Engineer: The target is a putative snRNP Sm-like protein from Nitrososphaerota: MSENFSMLFLKCINKKITLRMNNGKTINGMLVEYDEFMNMTLNDAREESNENFKNLGNTLIRGSSITAIVLPDEN

The starting binder is a nanobody: EVQLVESGGGLVQPGGSLTLSCAASGFWTEYFFMAWYRQAPGKKRELVAGVDKIGTPVFMDSVKGRFTISRDNAKNSVYLQMNSLRAEDTAVYYCAADEDRSLAEIEDYWGQGTLVTVSS

A model of the two together, with the target as the first chain:
Amino acid sequence: MSENFSMLFLKCINKKITLRMNNGKTINGMLVEYDEFMNMTLNDAREESNENFKNLGNTLIRGSSITAIVLPDEN
Amino acid sequence: EVQLVESGGGLVQPGGSLTLSCAASGFWTEYFFMAWYRQAPGKKRELVAGVDKIGTPVFMDSVKGRFTISRDNAKNSVYLQMNSLRAEDTAVYYCAADEDRSLAEIEDYWGQGTLVTVSS
């Protein structure tokens, strides 16, 4: 059974991912849930900008607000 | 017949740039999750970057900030722009198409690959 692209998010459950947002900020957190529209629930989420950060805790990120997704490398 | 044809590979020095192209026929790329994978000698094939049906790019952490991915629906093509290339980027790069996490999975489609060599 080969790995395909649709399985990559399943493998990232409970791993830290990074999301670039349409407001220019970056959110990282532990991926808990996602759906087909890229809505994502993150635990221990942290929003970062140039000089500041803001702890978001457990939060829902709307897929429409995401401009790029960065996944952790497997190795 | 479904085909994915990669092009743009070659020899480049560290710090250089290349653009890989993937031309698709037999299906419309806008209905698929389109991705670039790579395989270095002795290594498992790994995802590099992808673009979903609505255009959101996905990158592996090792290439973020250096690579960009785009889809041109008029040309039914996907492009991987590779900048700031490093020796560890040396691999055969494959274009792939996969149906997103829908219930009706289809067989993965793969191109034959294009070789990228980063060497001084």

How does it sit?

Analyst: Numbering each chain sequentially, binder Pro57, Phe59 and Asp61 pair backbone to backbone with a target strand at Ile69 and Leu71. Binder Phe33, Ala35, Leu47 and Val58 gather around the target's helical Phe5. All structures and outcomes here are computed, without experimental backing.

Engineer: Is arginine 101 to tryptophan, in CDR3, predicted to weaken binding?

Analyst: No, comparable binding is predicted. Arginine grazes target Ser6, while tryptophan lies against Ser6, Phe9, Tyr34, Asp35, Glu36 and Met38. The added contact brings no evident benefit, so the parent, our running best, stays.

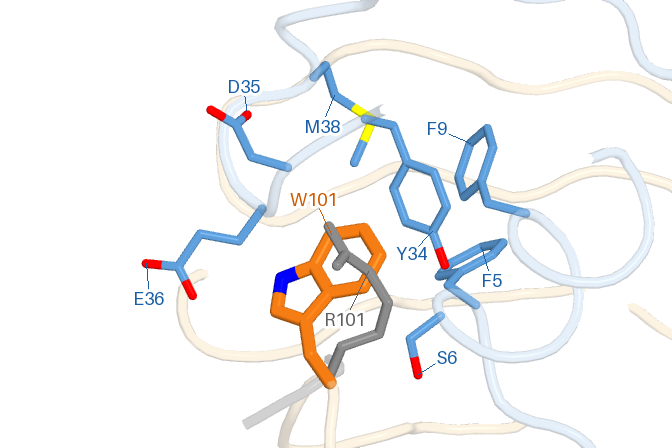
Arginine 101 to tryptophan, old side chain gray and new orange, with target residues including Ser6, Phe9 and Tyr34 in blue. Dashes in these pictures mark polar contacts in a single prediction; the text goes by what most predictions agree on, which may be fewer bonds.

Engineer: Does phenylalanine 59 to tyrosine, in CDR2, make a better predicted binder?

Analyst: No, it is expected to be about the same. The backbone bonds to target Ile69 and Leu71 persist, and tyrosine adds contact with Ala68.

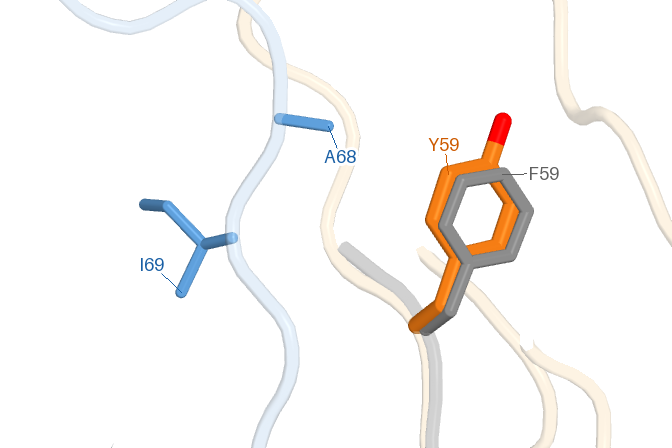
Phenylalanine 59 to tyrosine, beside target Ala68 and Ile69.

Engineer: Is modelled binding lost with valine 58 to glycine, in CDR2?

Analyst: Yes, predicted binding declines sharply. Valine nestles among target Phe5, Phe9, Ile69 and Leu71. The variant cannot be placed reliably, but removing the side chain presumably hollows out this hydrophobic cluster.

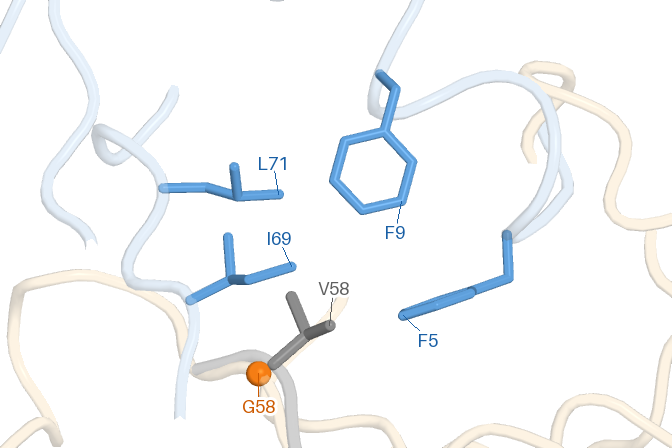
Valine 58 to glycine, overlaid on the parent's pose, with target Phe5, Phe9, Ile69 and Leu71.

Engineer: Is phenylalanine 33 to valine, in CDR1, expected to weaken binding?

Analyst: No, similar binding is expected. Valine still reaches target Phe5, suggesting the aromatic ring is dispensable.

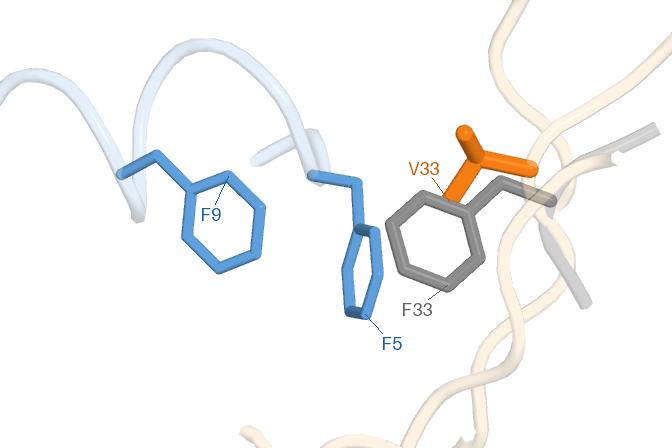
Phenylalanine 33 to valine, near target Phe5 and Phe9.

Engineer: Does valine 58 to tryptophan improve the binder?

Analyst: No, it is predicted to be far worse, with no trustworthy pose. Tryptophan probably overfills the space by target Phe5 and Leu71. Together with glycine, that suggests a tight size requirement.

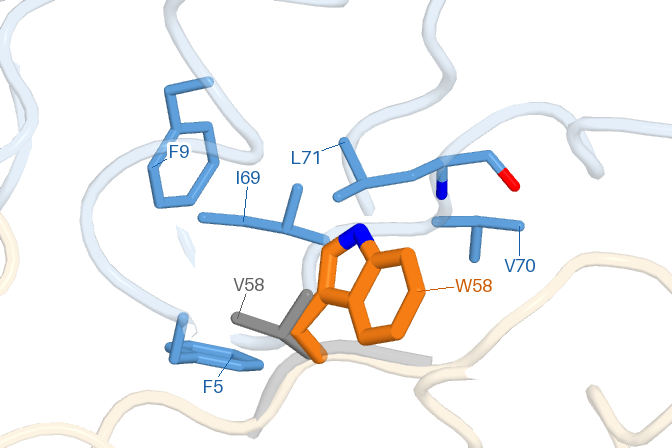
Valine 58 to tryptophan, overlaid on the parent's pose, with target Phe5, Phe9, Ile69 and Leu71.

Engineer: Is computed binding lost with proline 57 to leucine, in CDR2?

Analyst: No, a large gain is predicted, and this becomes the parent. Leucine keeps the contact with target Ala68 and the backbone bond to Ile69, and adds one to Thr67. Proline lacks an amide hydrogen, so replacing it plausibly extends the strand pairing, outweighing the contacts binder Tyr37 and Leu47 lose with target Phe5.

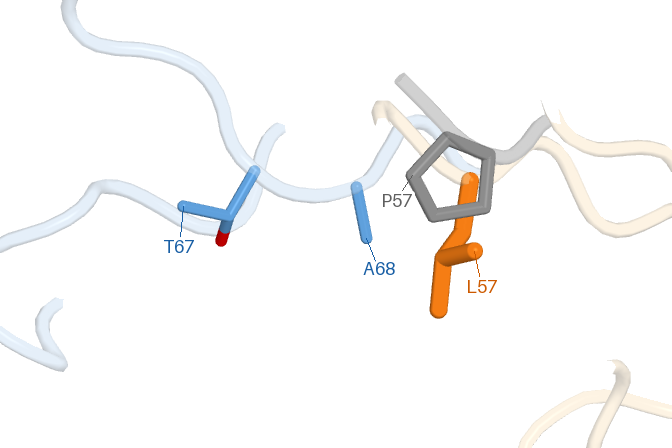
Proline 57 to leucine, beside target Thr67 and Ala68.

Engineer: Is the leucine 57 to phenylalanine variant expected to bind less well than this new parent?

Analyst: No, comparable binding is predicted. Both backbone bonds and the contact with target Ala68 remain, consistent with the backbone doing much of the work. Leucine stays.

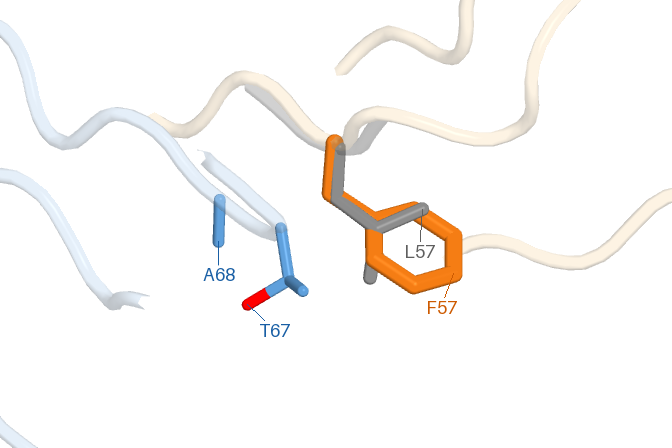
Leucine 57 to phenylalanine, beside target Thr67 and Ala68.

Engineer: Does glycine 55 to tyrosine, in CDR2, improve the binder?

Analyst: No, it is predicted to be worse. Either residue only brushes target Thr67, so contacts don't explain it. The loop may need glycine's backbone freedom.

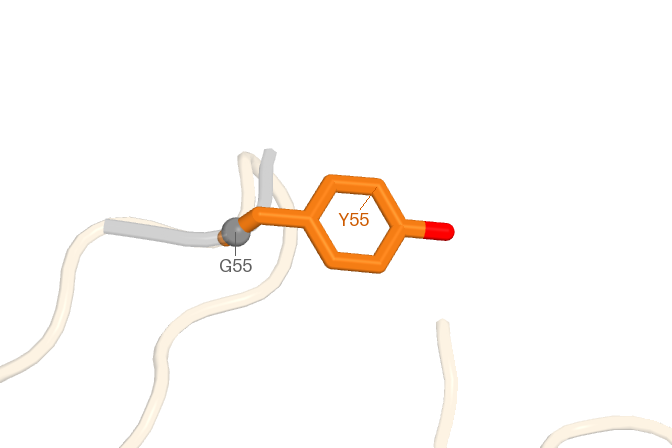
Glycine 55 to tyrosine, with no target residue near enough to draw.

Engineer: Is modelled binding lost with phenylalanine 33 to aspartate?

Analyst: No, predicted binding rises greatly, and the substitution is carried forward. Aspartate gives up target Leu8 but still touches Phe5, and hydrogen-bonds to both the backbone and side chain of Ser2. Binder Asp98 also gains contact with target Ser2 and a hydrogen bond to Asn4. A short carboxylate seems to suit the hydrogen-bond donors near the target's N-terminus.

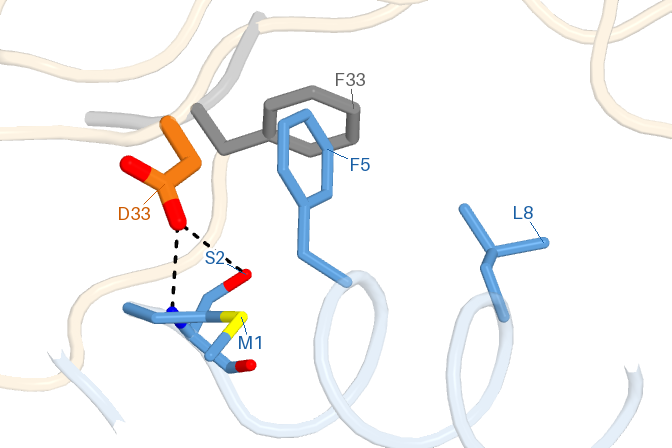
Phenylalanine 33 to aspartate, with target Met1, Ser2, Phe5 and Leu8.

Engineer: Is aspartate 33 to proline expected to weaken binding?

Analyst: Yes, predicted binding is much weaker. Proline touches target Phe5 but cannot reproduce the hydrogen bonds to Ser2, and binder Asp98 loses what it just gained.

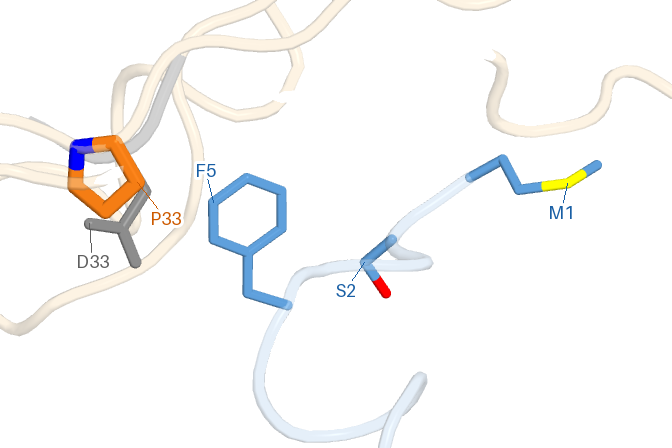
Aspartate 33 to proline, with target Met1, Ser2 and Phe5.

Engineer: Does phenylalanine 59 to tyrosine improve the current parent?

Analyst: No, this time the prediction is worse. Tyrosine again keeps the backbone bonds and adds target Ala68, but binder Thr56 loses target Ile66, and binder Val58 loses target Phe5. A substitution that is neutral in one parent can apparently unsettle its neighbours in another.

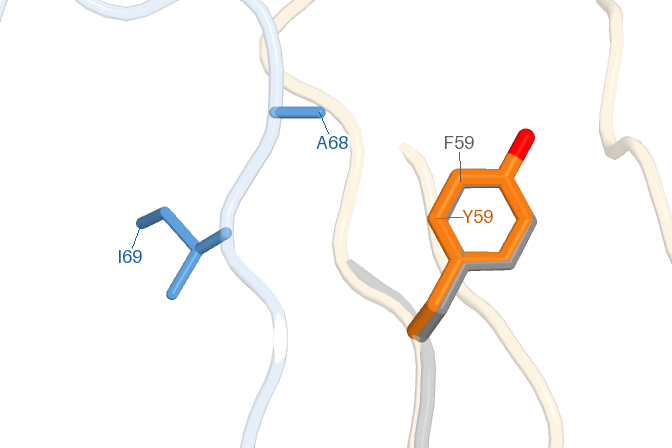
Phenylalanine 59 to tyrosine, next to target Ala68 and Ile69.

Engineer: Is predicted binding lost with aspartate 33 to tyrosine?

Analyst: Yes, modelled binding falls steeply. The pose shifts, with tyrosine touching target Phe5 and Met38 and bonding to the Glu36 backbone. As with proline, the bonds to target Ser2 vanish, which is probably the real cost.

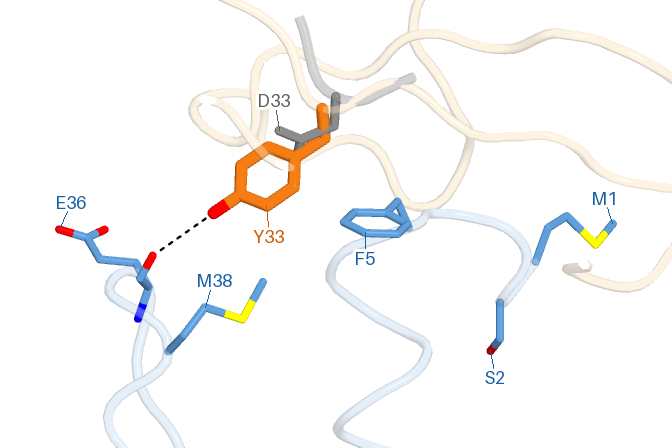
Aspartate 33 to tyrosine, with target Ser2, Phe5, Glu36 and Met38.

Engineer: Is glycine 55 to histidine expected to weaken binding?

Analyst: Yes, predicted binding is weaker. The marginal contact with target Thr67 is unchanged, so this step also suggests the loop itself prefers glycine.

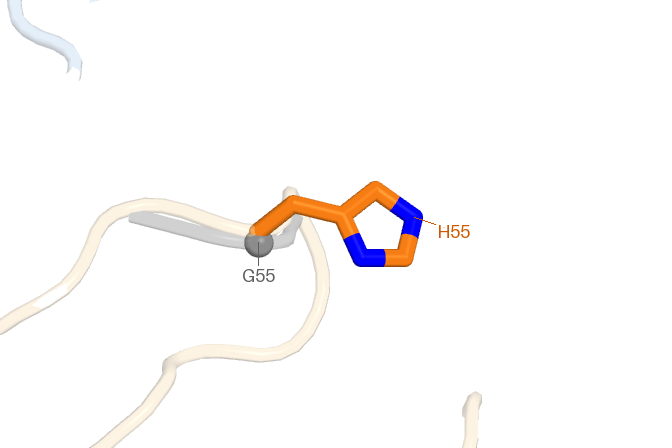
Glycine 55 to histidine, with no target residue near enough to draw.

Engineer: Does aspartate 98 to proline, in CDR3, improve the binder?

Analyst: No, it is predicted to be worse. Proline stays against target Asn4 but loses the hydrogen bond to it and the contact with Ser2. This stretch appears to want polar partners.

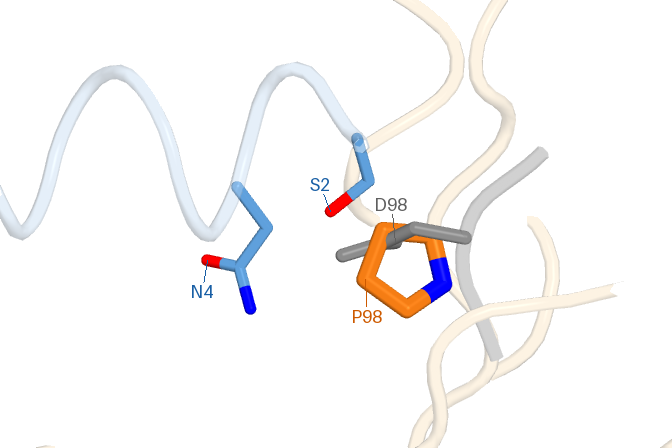
Aspartate 98 to proline, beside target Ser2 and Asn4.

Engineer: Is predicted binding lost with leucine 57 to isoleucine?

Analyst: Yes, computed binding declines. The residue's own contacts hold, and binder Val58 and Phe59 gain some while Thr56 loses target Ile66, so contacts give no clear reason. Branching next to the backbone, which leucine and phenylalanine lack, may fit less well.

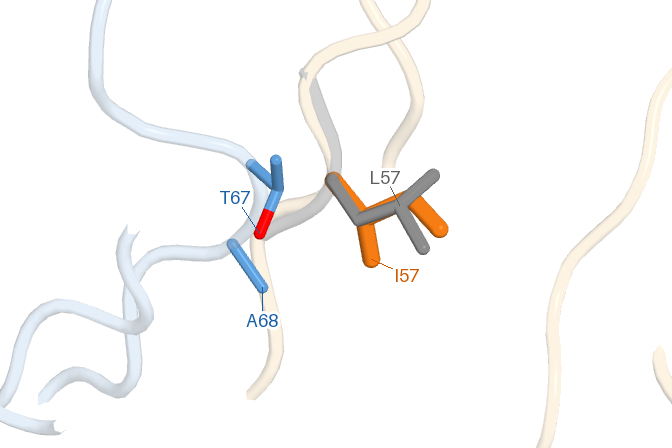
Leucine 57 to isoleucine, beside target Thr67 and Ala68.

Engineer: Is aspartate 52 to glutamate, in CDR2, expected to weaken binding?

Analyst: Yes, that is the prediction. Aspartate touches target Phe5 and Met38, whereas glutamate keeps only Phe5. Binder Asp33 also loses its hold on target Ser2, perhaps disturbed by the longer acidic side chain.

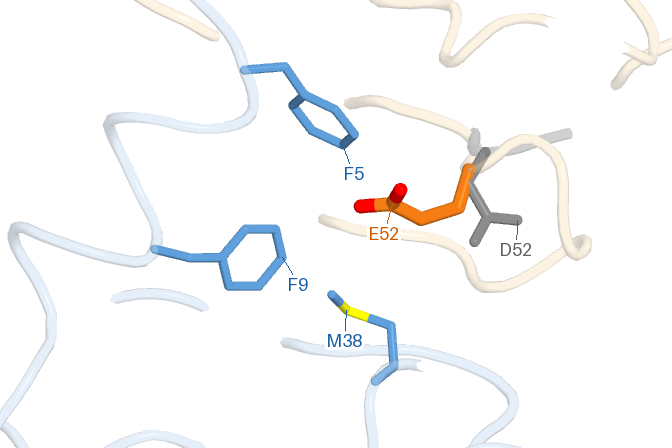
Aspartate 52 to glutamate, with target Phe5, Phe9 and Met38.

Engineer: Does aspartate 52 to leucine improve the binder?

Analyst: Yes, it is predicted to, and this becomes the parent. Leucine meets the same target Phe5 and Met38, which likely prefer a similarly sized hydrocarbon to a charge. Binder Ile54 gains target Phe37 and Met38, and binder Leu47 regains target Phe5, though binder Thr56 loses target Met38 and Ile66.

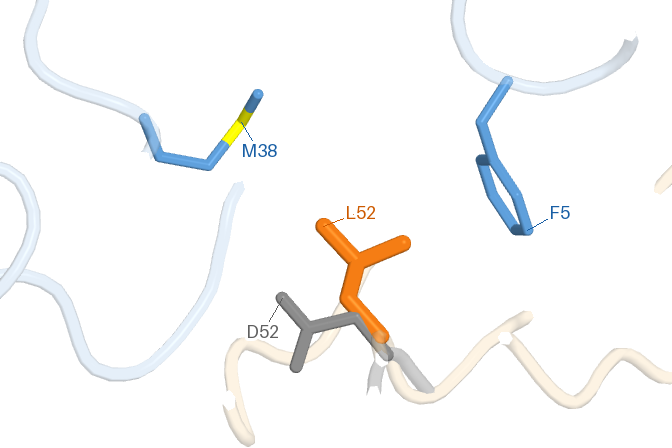
Aspartate 52 to leucine, with target Phe5 and Met38.

Engineer: Is modelled binding lost with leucine 52 to tyrosine?

Analyst: Yes, predicted binding declines. Tyrosine adds target Phe9 to Phe5 and Met38, but binder Ile54 and Phe59 lose target Phe37 and Ala68, respectively. The ring may be too bulky for its neighbours to settle.

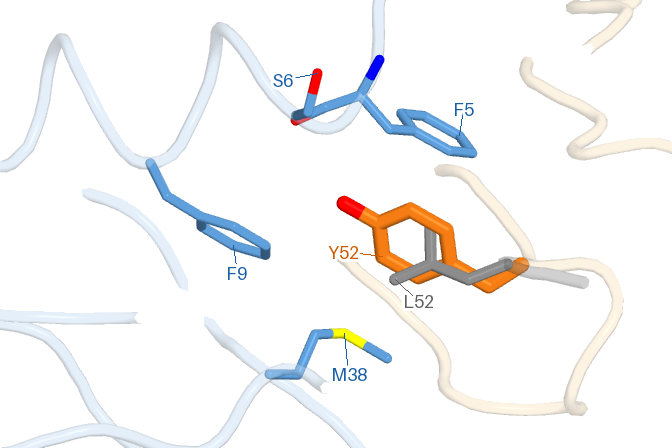
Leucine 52 to tyrosine, with target Phe5, Phe9 and Met38.

Engineer: Which design comes out best?

Analyst: The one combining proline 57 to leucine, phenylalanine 33 to aspartate and aspartate 52 to leucine. It has a confidently modelled interface and is predicted to bind far better than the start: EVQLVESGGGLVQPGGSLTLSCAASGFWTEYFDMAWYRQAPGKKRELVAGVLKIGTLVFMDSVKGRFTISRDNAKNSVYLQMNSLRAEDTAVYYCAADEDRSLAEIEDYWGQGTLVTVSS

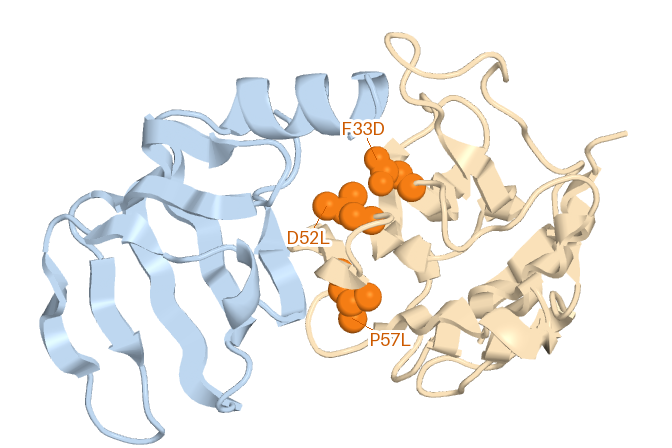
The final complex, target pale blue and binder pale orange, with side chains that differ from the start as orange spheres.

Engineer: What does this target want from a binder?

Analyst: The predictions favor backbone pairing from binder positions 57, 59 and 61 to target Thr67, Ile69 and Leu71, with leucine or phenylalanine at 57 and phenylalanine at 59. Around target Phe5 and Met38, they favor moderately sized hydrophobic side chains, the binder's Val58 and Leu52. At target Ser2 and Asn4, they favor hydrogen-bond partners, the binder's Asp33 and Asp98.

In the binder, they argue against proline or isoleucine at 57, glycine or tryptophan at 58, acids or tyrosine at 52, and giving up Gly55, Asp33 or Asp98. Extra contact alone, as with tryptophan at 101, does not ensure better predicted binding.